User: How does this minibinder sit on its target, an anti-sigma factor antagonist from Acidobacteriota?

Target: MSPRREKRNTVALEITLREQGDVTILDLNGRATIGLGNDLLNAKLRQVVDSGAKKLLINLAGMTQIDSSGISSVVRTFVTMERSNGSLKLLSPLGRVKEVLAVTRLLAAIPTFEDEAKALASFR

Starting binder: MPPPFDDMEEFLRVLVRAERGELSPEELEEFIREYREYAEEVSEETNEIYASFLEILIEMLEEARRQ

Predicted complex (target, then binder):
């Protein structure tokens, strides 16, 4: 008999943490909009900062939507890390997410990459 | 000395300096005043996404000033 695992049905945003060398990578999948998605994003970003991470790469390739609250969480994290001589960088924003980052002019202000290997190399 | 208003990289640098305590109360007040005027101009041009975002950044400067 194979027991069936129960899948969680309430998560609007899934966040996977990876590490490559001393770089912390957050893979974001889904939506960071008002409510649970933004709460999860904010809580995870806080945990990463509090753990002492100095090099943070946020992978946006799987993110389909972000609003002003999600953007605020990213910017607050960027400022906090820069204050402590760390760095926050972005990877592969696509579609609507890329448009929002362009309209807010953050694509020009936060280092943003389309290739993970190049992003990782930039932290040296 | 205020940064170019259309330079988001410079705005983020001002925020970082504020968080590091590198701005006097007078400098913080001047940046806040100038960025509020800029945000009002952006709102009058009906770029509401950008204007709302600028208000968020201005609030971050206000938080730093109150510390």
């Amino acid at each position: 008999m194979s027991p069936r695992r129960e899948k969680r049905n309430t998560v609007a945003l899934e966040i996977t943490l990876r590490e490559q060398g001393d770089v912390t990578i957050l893979d974001l999948n889904g939506r960071a909009t008002i409510g649970l998605g933004n709460d999860l994003l904010n809580a995870k970003l806080r945990q990463v900062v509090d753990s002492g991470a100095k090099k943070l790469l946020i992978n946006l390739a799987g993110m389909t939507q972000i609003d002003s609250s999600g953007i605020s969480s990213v910017v607050r994290t960027f400022v906090t890390m820069e204050r402590s001589n760390g760095s926050l960088k972005l990877l592969s924003p696509l579609g609507r997410v890329k448009e929002v980052l362009a309209v807010t002019r953050l694509l020009a202000a936060i280092p943003t990459f389309e290739d993970e290997a190049k992003a990782l190399a930039s932290f040296r | 000395m205020p940064p170019p208003f259309d330079d988001m990289e410079e705005f983020l640098r001002v925020l970082v300096r504020a968080e590091r305590g590198e701005l006097s109360p007078e400098e913080l007040e001047e940046f806040i005043r100038e960025y509020r005027e800029y945000a009002e101009e952006v709102s009058e041009e009906t770029n509401e996404i950008y204007a709302s975002f600028l208000e968020i950044l201005i609030e971050m400067l206000e938080e730093a000033r109150r510390q």

Advisor: Binder helix 1 lies against the target's F78, V79, E82, R83, R105 and A109. Helix 3 covers the target's S68, I71, S72, V75, R76 and V103 through L106. All structures and outcomes here are computed, not measured in an assay. Each design adds binder mutations to the parent, the best design so far, and is compared with it.

User: What does E9G, written here as E9->G, do in the combination E9->G + E19->D + V42->A? E9 touches the target's A109, E19 its V79 and R83, and V42 nothing consistently.

Advisor: The combination is predicted to be beneficial and becomes the parent. D19 keeps both contacts and adds a salt bridge to R83, G9 only grazes A109, and A42 stays off the target. The charge pair may help, but no mutation is isolated.

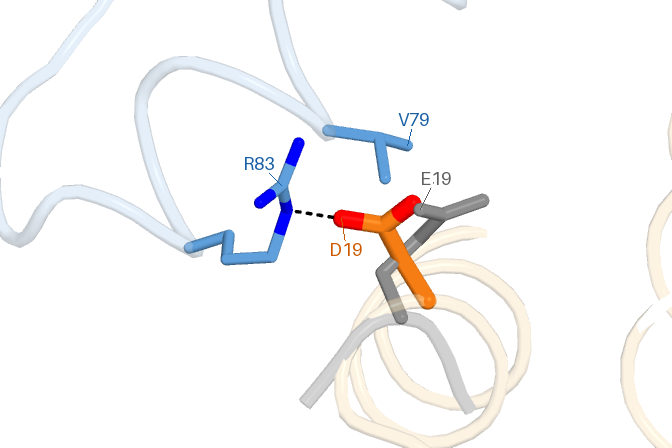
E19->D beside target V79 and R83, with the old side chain gray, the new one orange and target residues blue. Dashes in these pictures mark polar contacts in a single prediction; a bond that most other predictions lack is treated as absent in the text.

User: And L15->Q + E45->L + E59->G? L15 rests on the target's V79, while E45 and E59 form salt bridges with its R96 and R76.

Advisor: This design is predicted to be strongly deleterious, and no reliable pose emerges. It removes two charge pairs and makes a hydrophobic contact polar, any of which could matter.

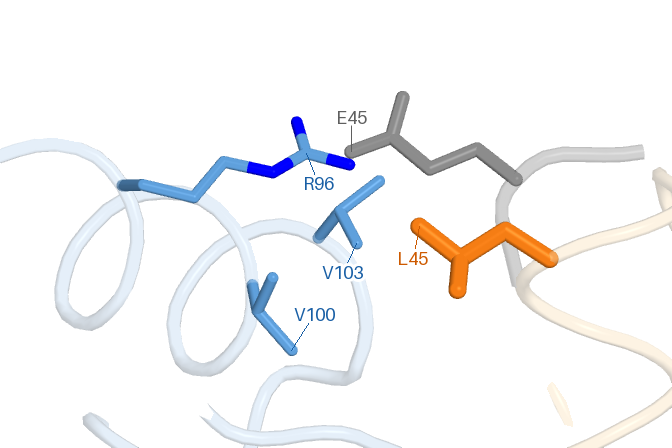
E45->L with target R96, V100 and V103.

User: What about M1->Q + L15->I? M1 brushes the target's R105, and L15 meets its V79.

Advisor: The pair is predicted to be highly deleterious. Q1 has no lasting contact. I15 still reaches V79, but the binder shifts and loses packing on the target's I71 and V103. Isoleucine branches close to the backbone and may fit this helix position poorly.

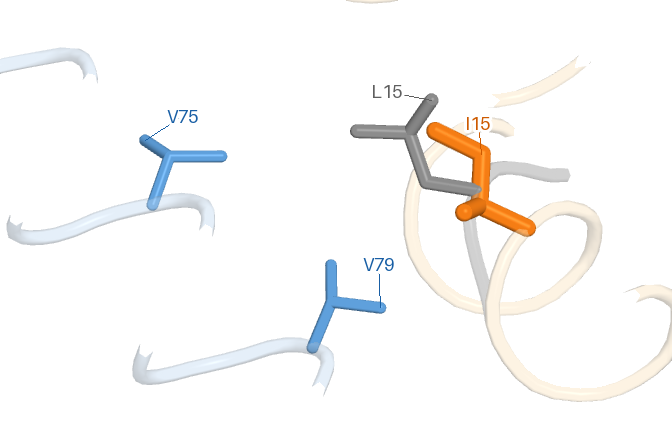
L15->I with target V75 and V79.

User: N47, in helix 3, has no regular target contact. How does N47->R fare?

Advisor: It is predicted to be beneficial and is carried forward. R47 also stays off the target, though binder E45 now leans on the target's V103. The effect may be indirect, since arginine suits a helix better than asparagine does.

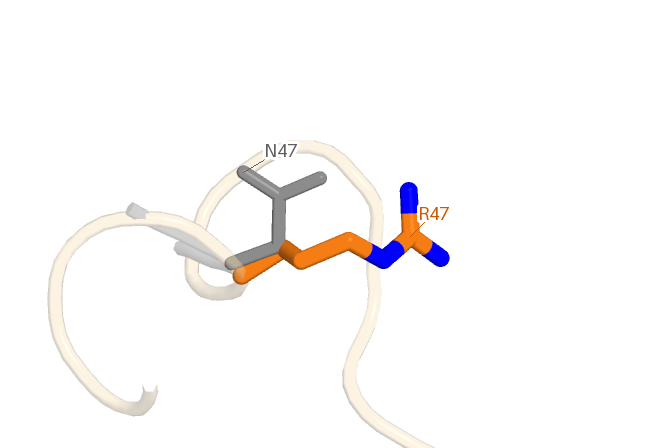
N47->R, with no target residue close enough to draw.

User: Next is F5->W + D19->E + R20->K. F5 makes no stable contact, D19 pairs with the target's R83, and R20 touches R83 and hydrogen-bonds to the target's E82 backbone.

Advisor: Together they are predicted to be neutral, so the parent stays. W5 remains off the interface, E19 keeps the salt bridge, and K20 touches R83 without the hydrogen bond. Either acid seems workable at 19.

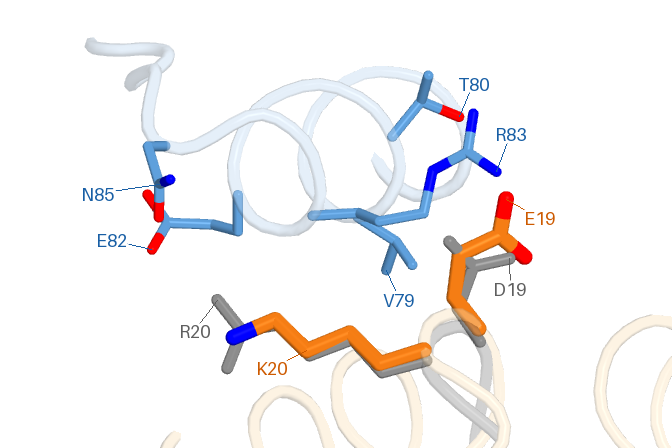
D19->E and R20->K with target V79, T80, E82, R83 and N85.

User: How about L15->I + E48->A? L15 sits on the target's V79, and E48 just reaches its S68.

Advisor: These are predicted to be strongly deleterious, leaving no trustworthy pose. Isoleucine at 15 again looks suspect, although losing E48 could contribute.

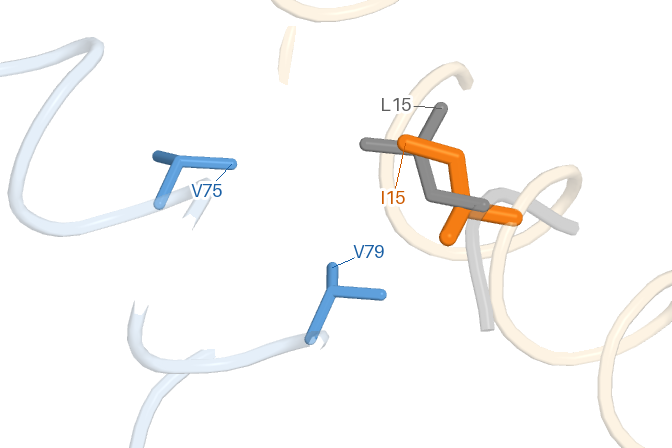
L15->I near target V75 and V79.

User: And M8->L + R20->K? M8 lies against the target's R105, L106 and A109, and R20 against its E82 and R83.

Advisor: The design is predicted to be severely deleterious. L8 moves to the target's T104 and L106, with a backbone hydrogen bond to T104, while K20 only skims its partners. Binder V16 and Y50 lose packing too. K20 appeared in a neutral design, so the likelier cause is that branched leucine cannot fit as flexible methionine does.

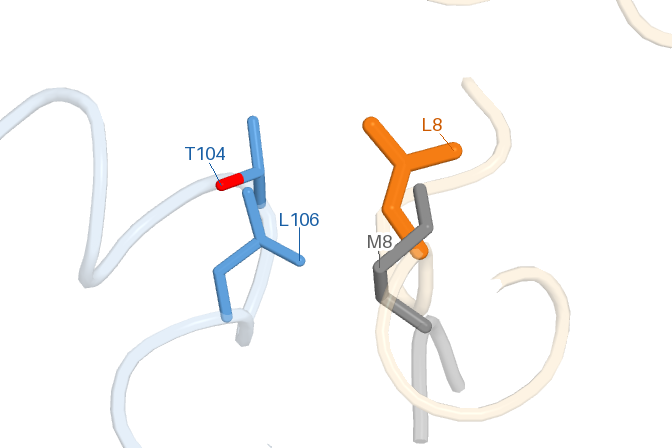
M8->L with target T104 and L106, the old binder overlaid on the new pose.

User: What happens with L15->I + F53->Y? L15 touches the target's V79, and F53 its I71, V75 and L106.

Advisor: This pair is predicted to be very deleterious, with no dependable pose. Tyrosine would bring a hydroxyl into a hydrophobic patch, but I15 recurs in poor designs, so Y53 cannot be judged separately.

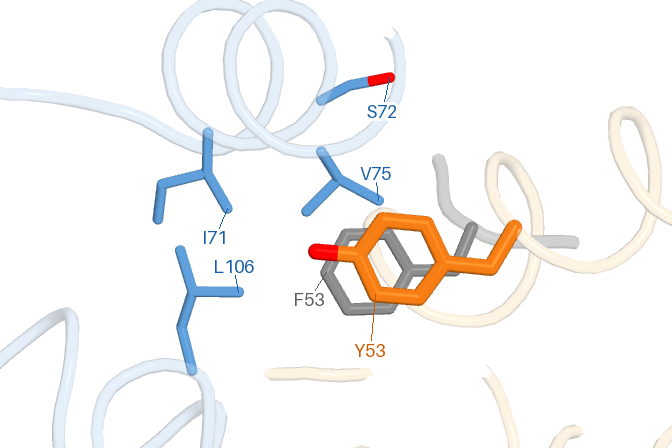
F53->Y with target I71, S72, V75 and L106.

User: R13 has no consistent target contact. What does R13->K do?

Advisor: It is predicted to be neutral and is not kept. K13 preserves the charge and stays off the target. Binder F53 loses touch with the target's L106 at no evident cost.

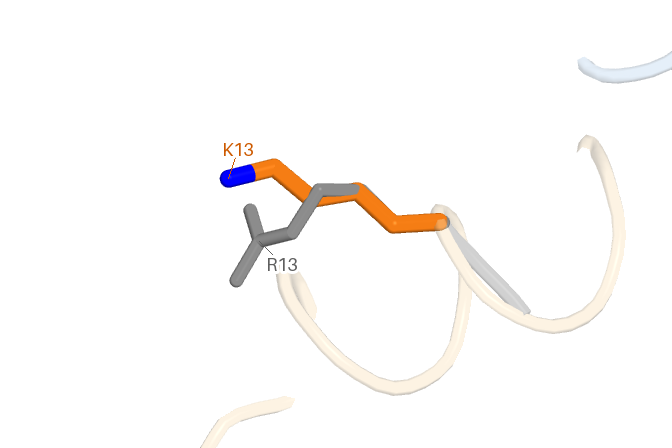
R13->K, with no target residue near enough to show.

User: And D19->H, where D19 contacts the target's V79 and forms the salt bridge with R83?

Advisor: That mutation is predicted to be deleterious. H19 touches both residues and makes a backbone hydrogen bond with R83, but the salt bridge is gone. This suggests that negative charge matters here, beyond simply filling the space.

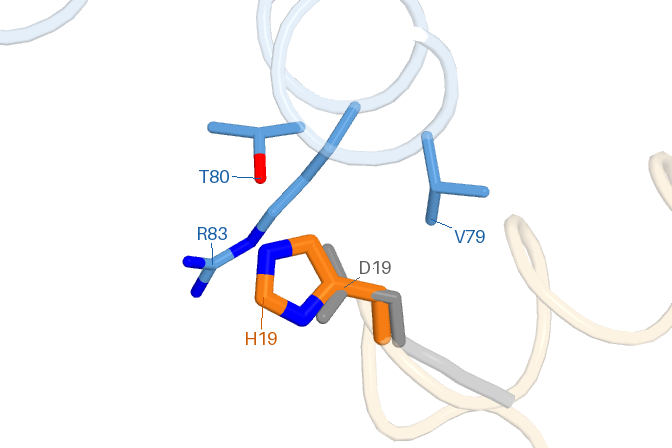
D19->H with target V79, T80 and R83.

User: E45 rests against the target's V103. What about E45->R?

Advisor: The charge reversal is predicted to be neutral, leaving the parent unchanged. R45 gives up V103 and only brushes the target's E99, so this position appears tolerant.

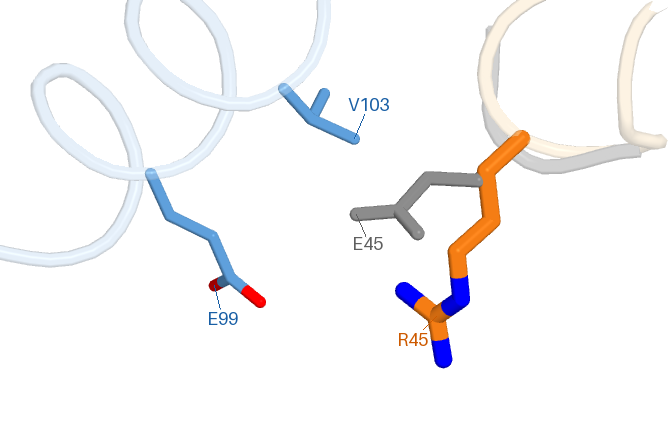
E45->R with target E99 and V103.

User: How does R20->K + F53->L fare? R20 contacts the target's E82 and R83, and F53 its I71, V75 and L106.

Advisor: This design is predicted to be beneficial and becomes the parent. K20 retains only R83, and L53 only V75, but binder S52 now meets the target's S68 and binder I56 its V75. The smaller leucine may let helix 3 settle closer, though it is never tried without K20.

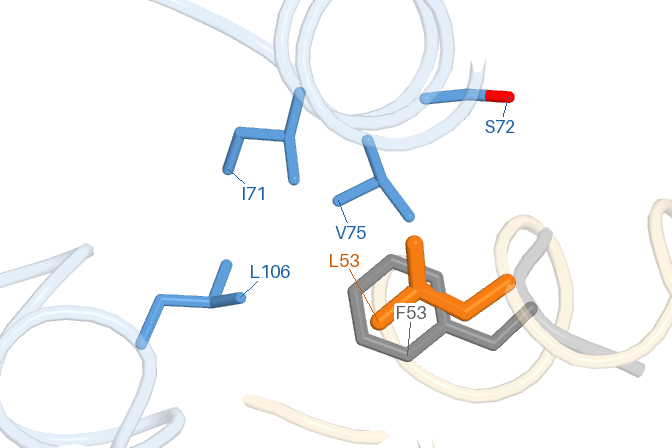
F53->L with target I71, S72, V75 and L106.

User: T46 lies on the target's V103 and T104. What does T46->V do?

Advisor: It is predicted to be neutral and is left behind. The similarly shaped valine keeps both contacts, and binder Y50 gains a hydrogen bond to the T104 backbone. Threonine's hydroxyl seems dispensable.

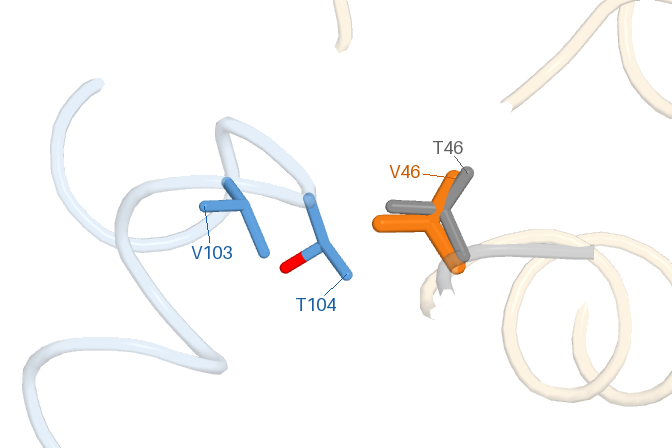
T46->V with target V103 and T104.

User: And M8->P + S24->T + E37->G? M8 contacts the target's R105, L106 and A109, while the other two make no sustained contact.

Advisor: The set is predicted to be strongly deleterious. P8 touches the target's A108 instead, binder K20 loses the target's R83, and T24 and G37 stay off the interface. Losing methionine's reach is a plausible cause, though glycine could also loosen helix 2.

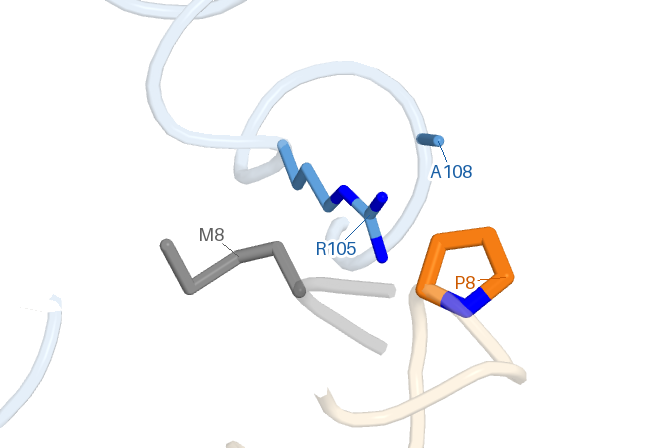
M8->P with target R105 and A108, the old binder overlaid on the new pose.

User: What about M8->P alone, at that same contact with the target's R105, L106 and A109?

Advisor: By itself it is also predicted to be strongly deleterious, so this mutation suffices for a large loss. P8 scarcely reaches R105 and A109, and K20 again leaves R83. Like leucine, proline probably cannot reproduce methionine's packing, and it may also distort helix 1.

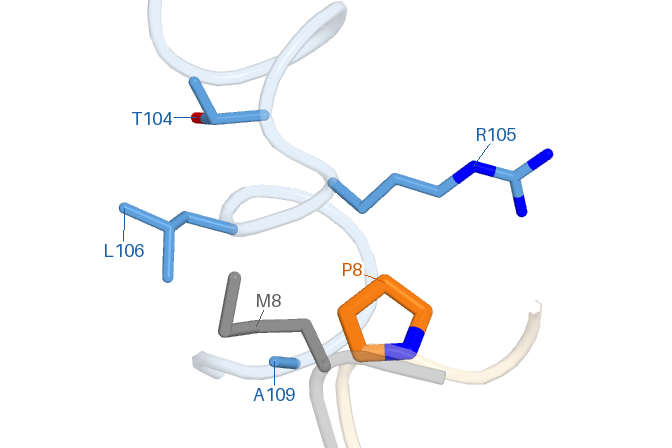
M8->P with target T104, R105, L106 and A109.

User: A51 has no persistent target contact. How does A51->E do?

Advisor: It is predicted to be neutral, and the parent stands. E51 does not engage the target either, which probably explains why the added charge matters little.

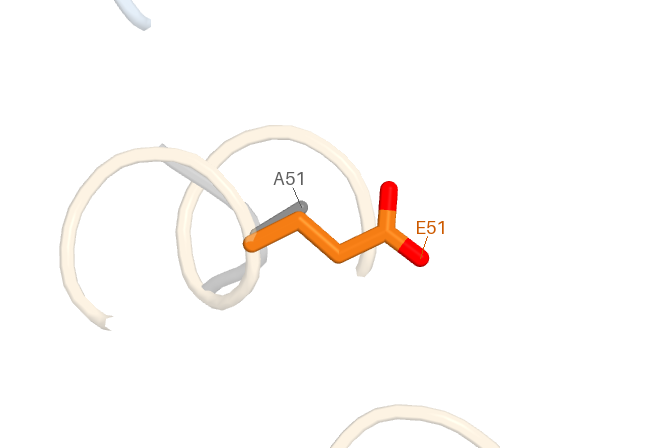
A51->E, with no target residue within drawing range.

User: Which design is best overall?

Advisor: The one carrying E9->G + E19->D + R20->K + V42->A + N47->R + F53->L. It is predicted to be far better than the start, with a confidently modelled interface.

Final binder: MPPPFDDMGEFLRVLVRADKGELSPEELEEFIREYREYAEEASEETREIYASLLEILIEMLEEARRQ

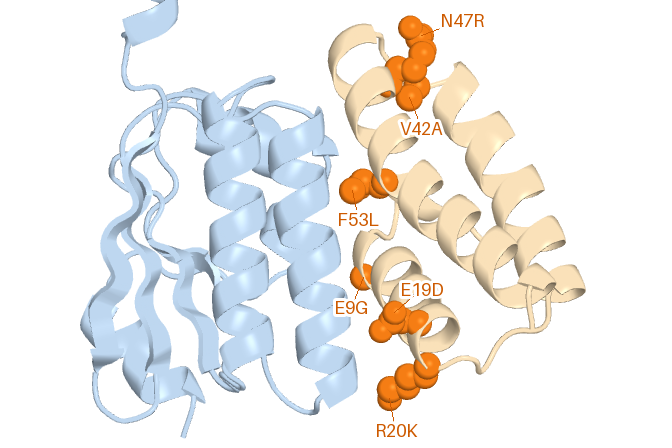
The final complex, target pale blue and binder pale orange, with side chains that differ from the start as orange spheres.

User: What does this target want from a binder?

Advisor: The predictions favor hydrophobic packing bordered by acids that meet the target's arginines. On binder helix 1, they favor methionine at 8 against target R105, L106 and A109, leucine at 15 against V79, and an acid at 19 for R83. Binder L12 and V16 extend the packing over target F78, V79 and A109, though neither is varied.

On helix 3, threonine or valine at 46 suits target V103 and T104, and the best design has leucine at 53 on V75. Binder I49, Y50 and I56 add packing, E48 and S52 hydrogen-bond to target S68, and E59 pairs with target R76, although their individual contributions are unknown. Arginine is favored over asparagine at 47, away from the target, while 13, 45 and 51 tolerate the swaps tried.

The predictions argue most clearly against proline at 8 and, less severely, histidine at 19. Leucine at 8 and isoleucine or glutamine at 15 also look worth avoiding, though each appears only alongside other mutations.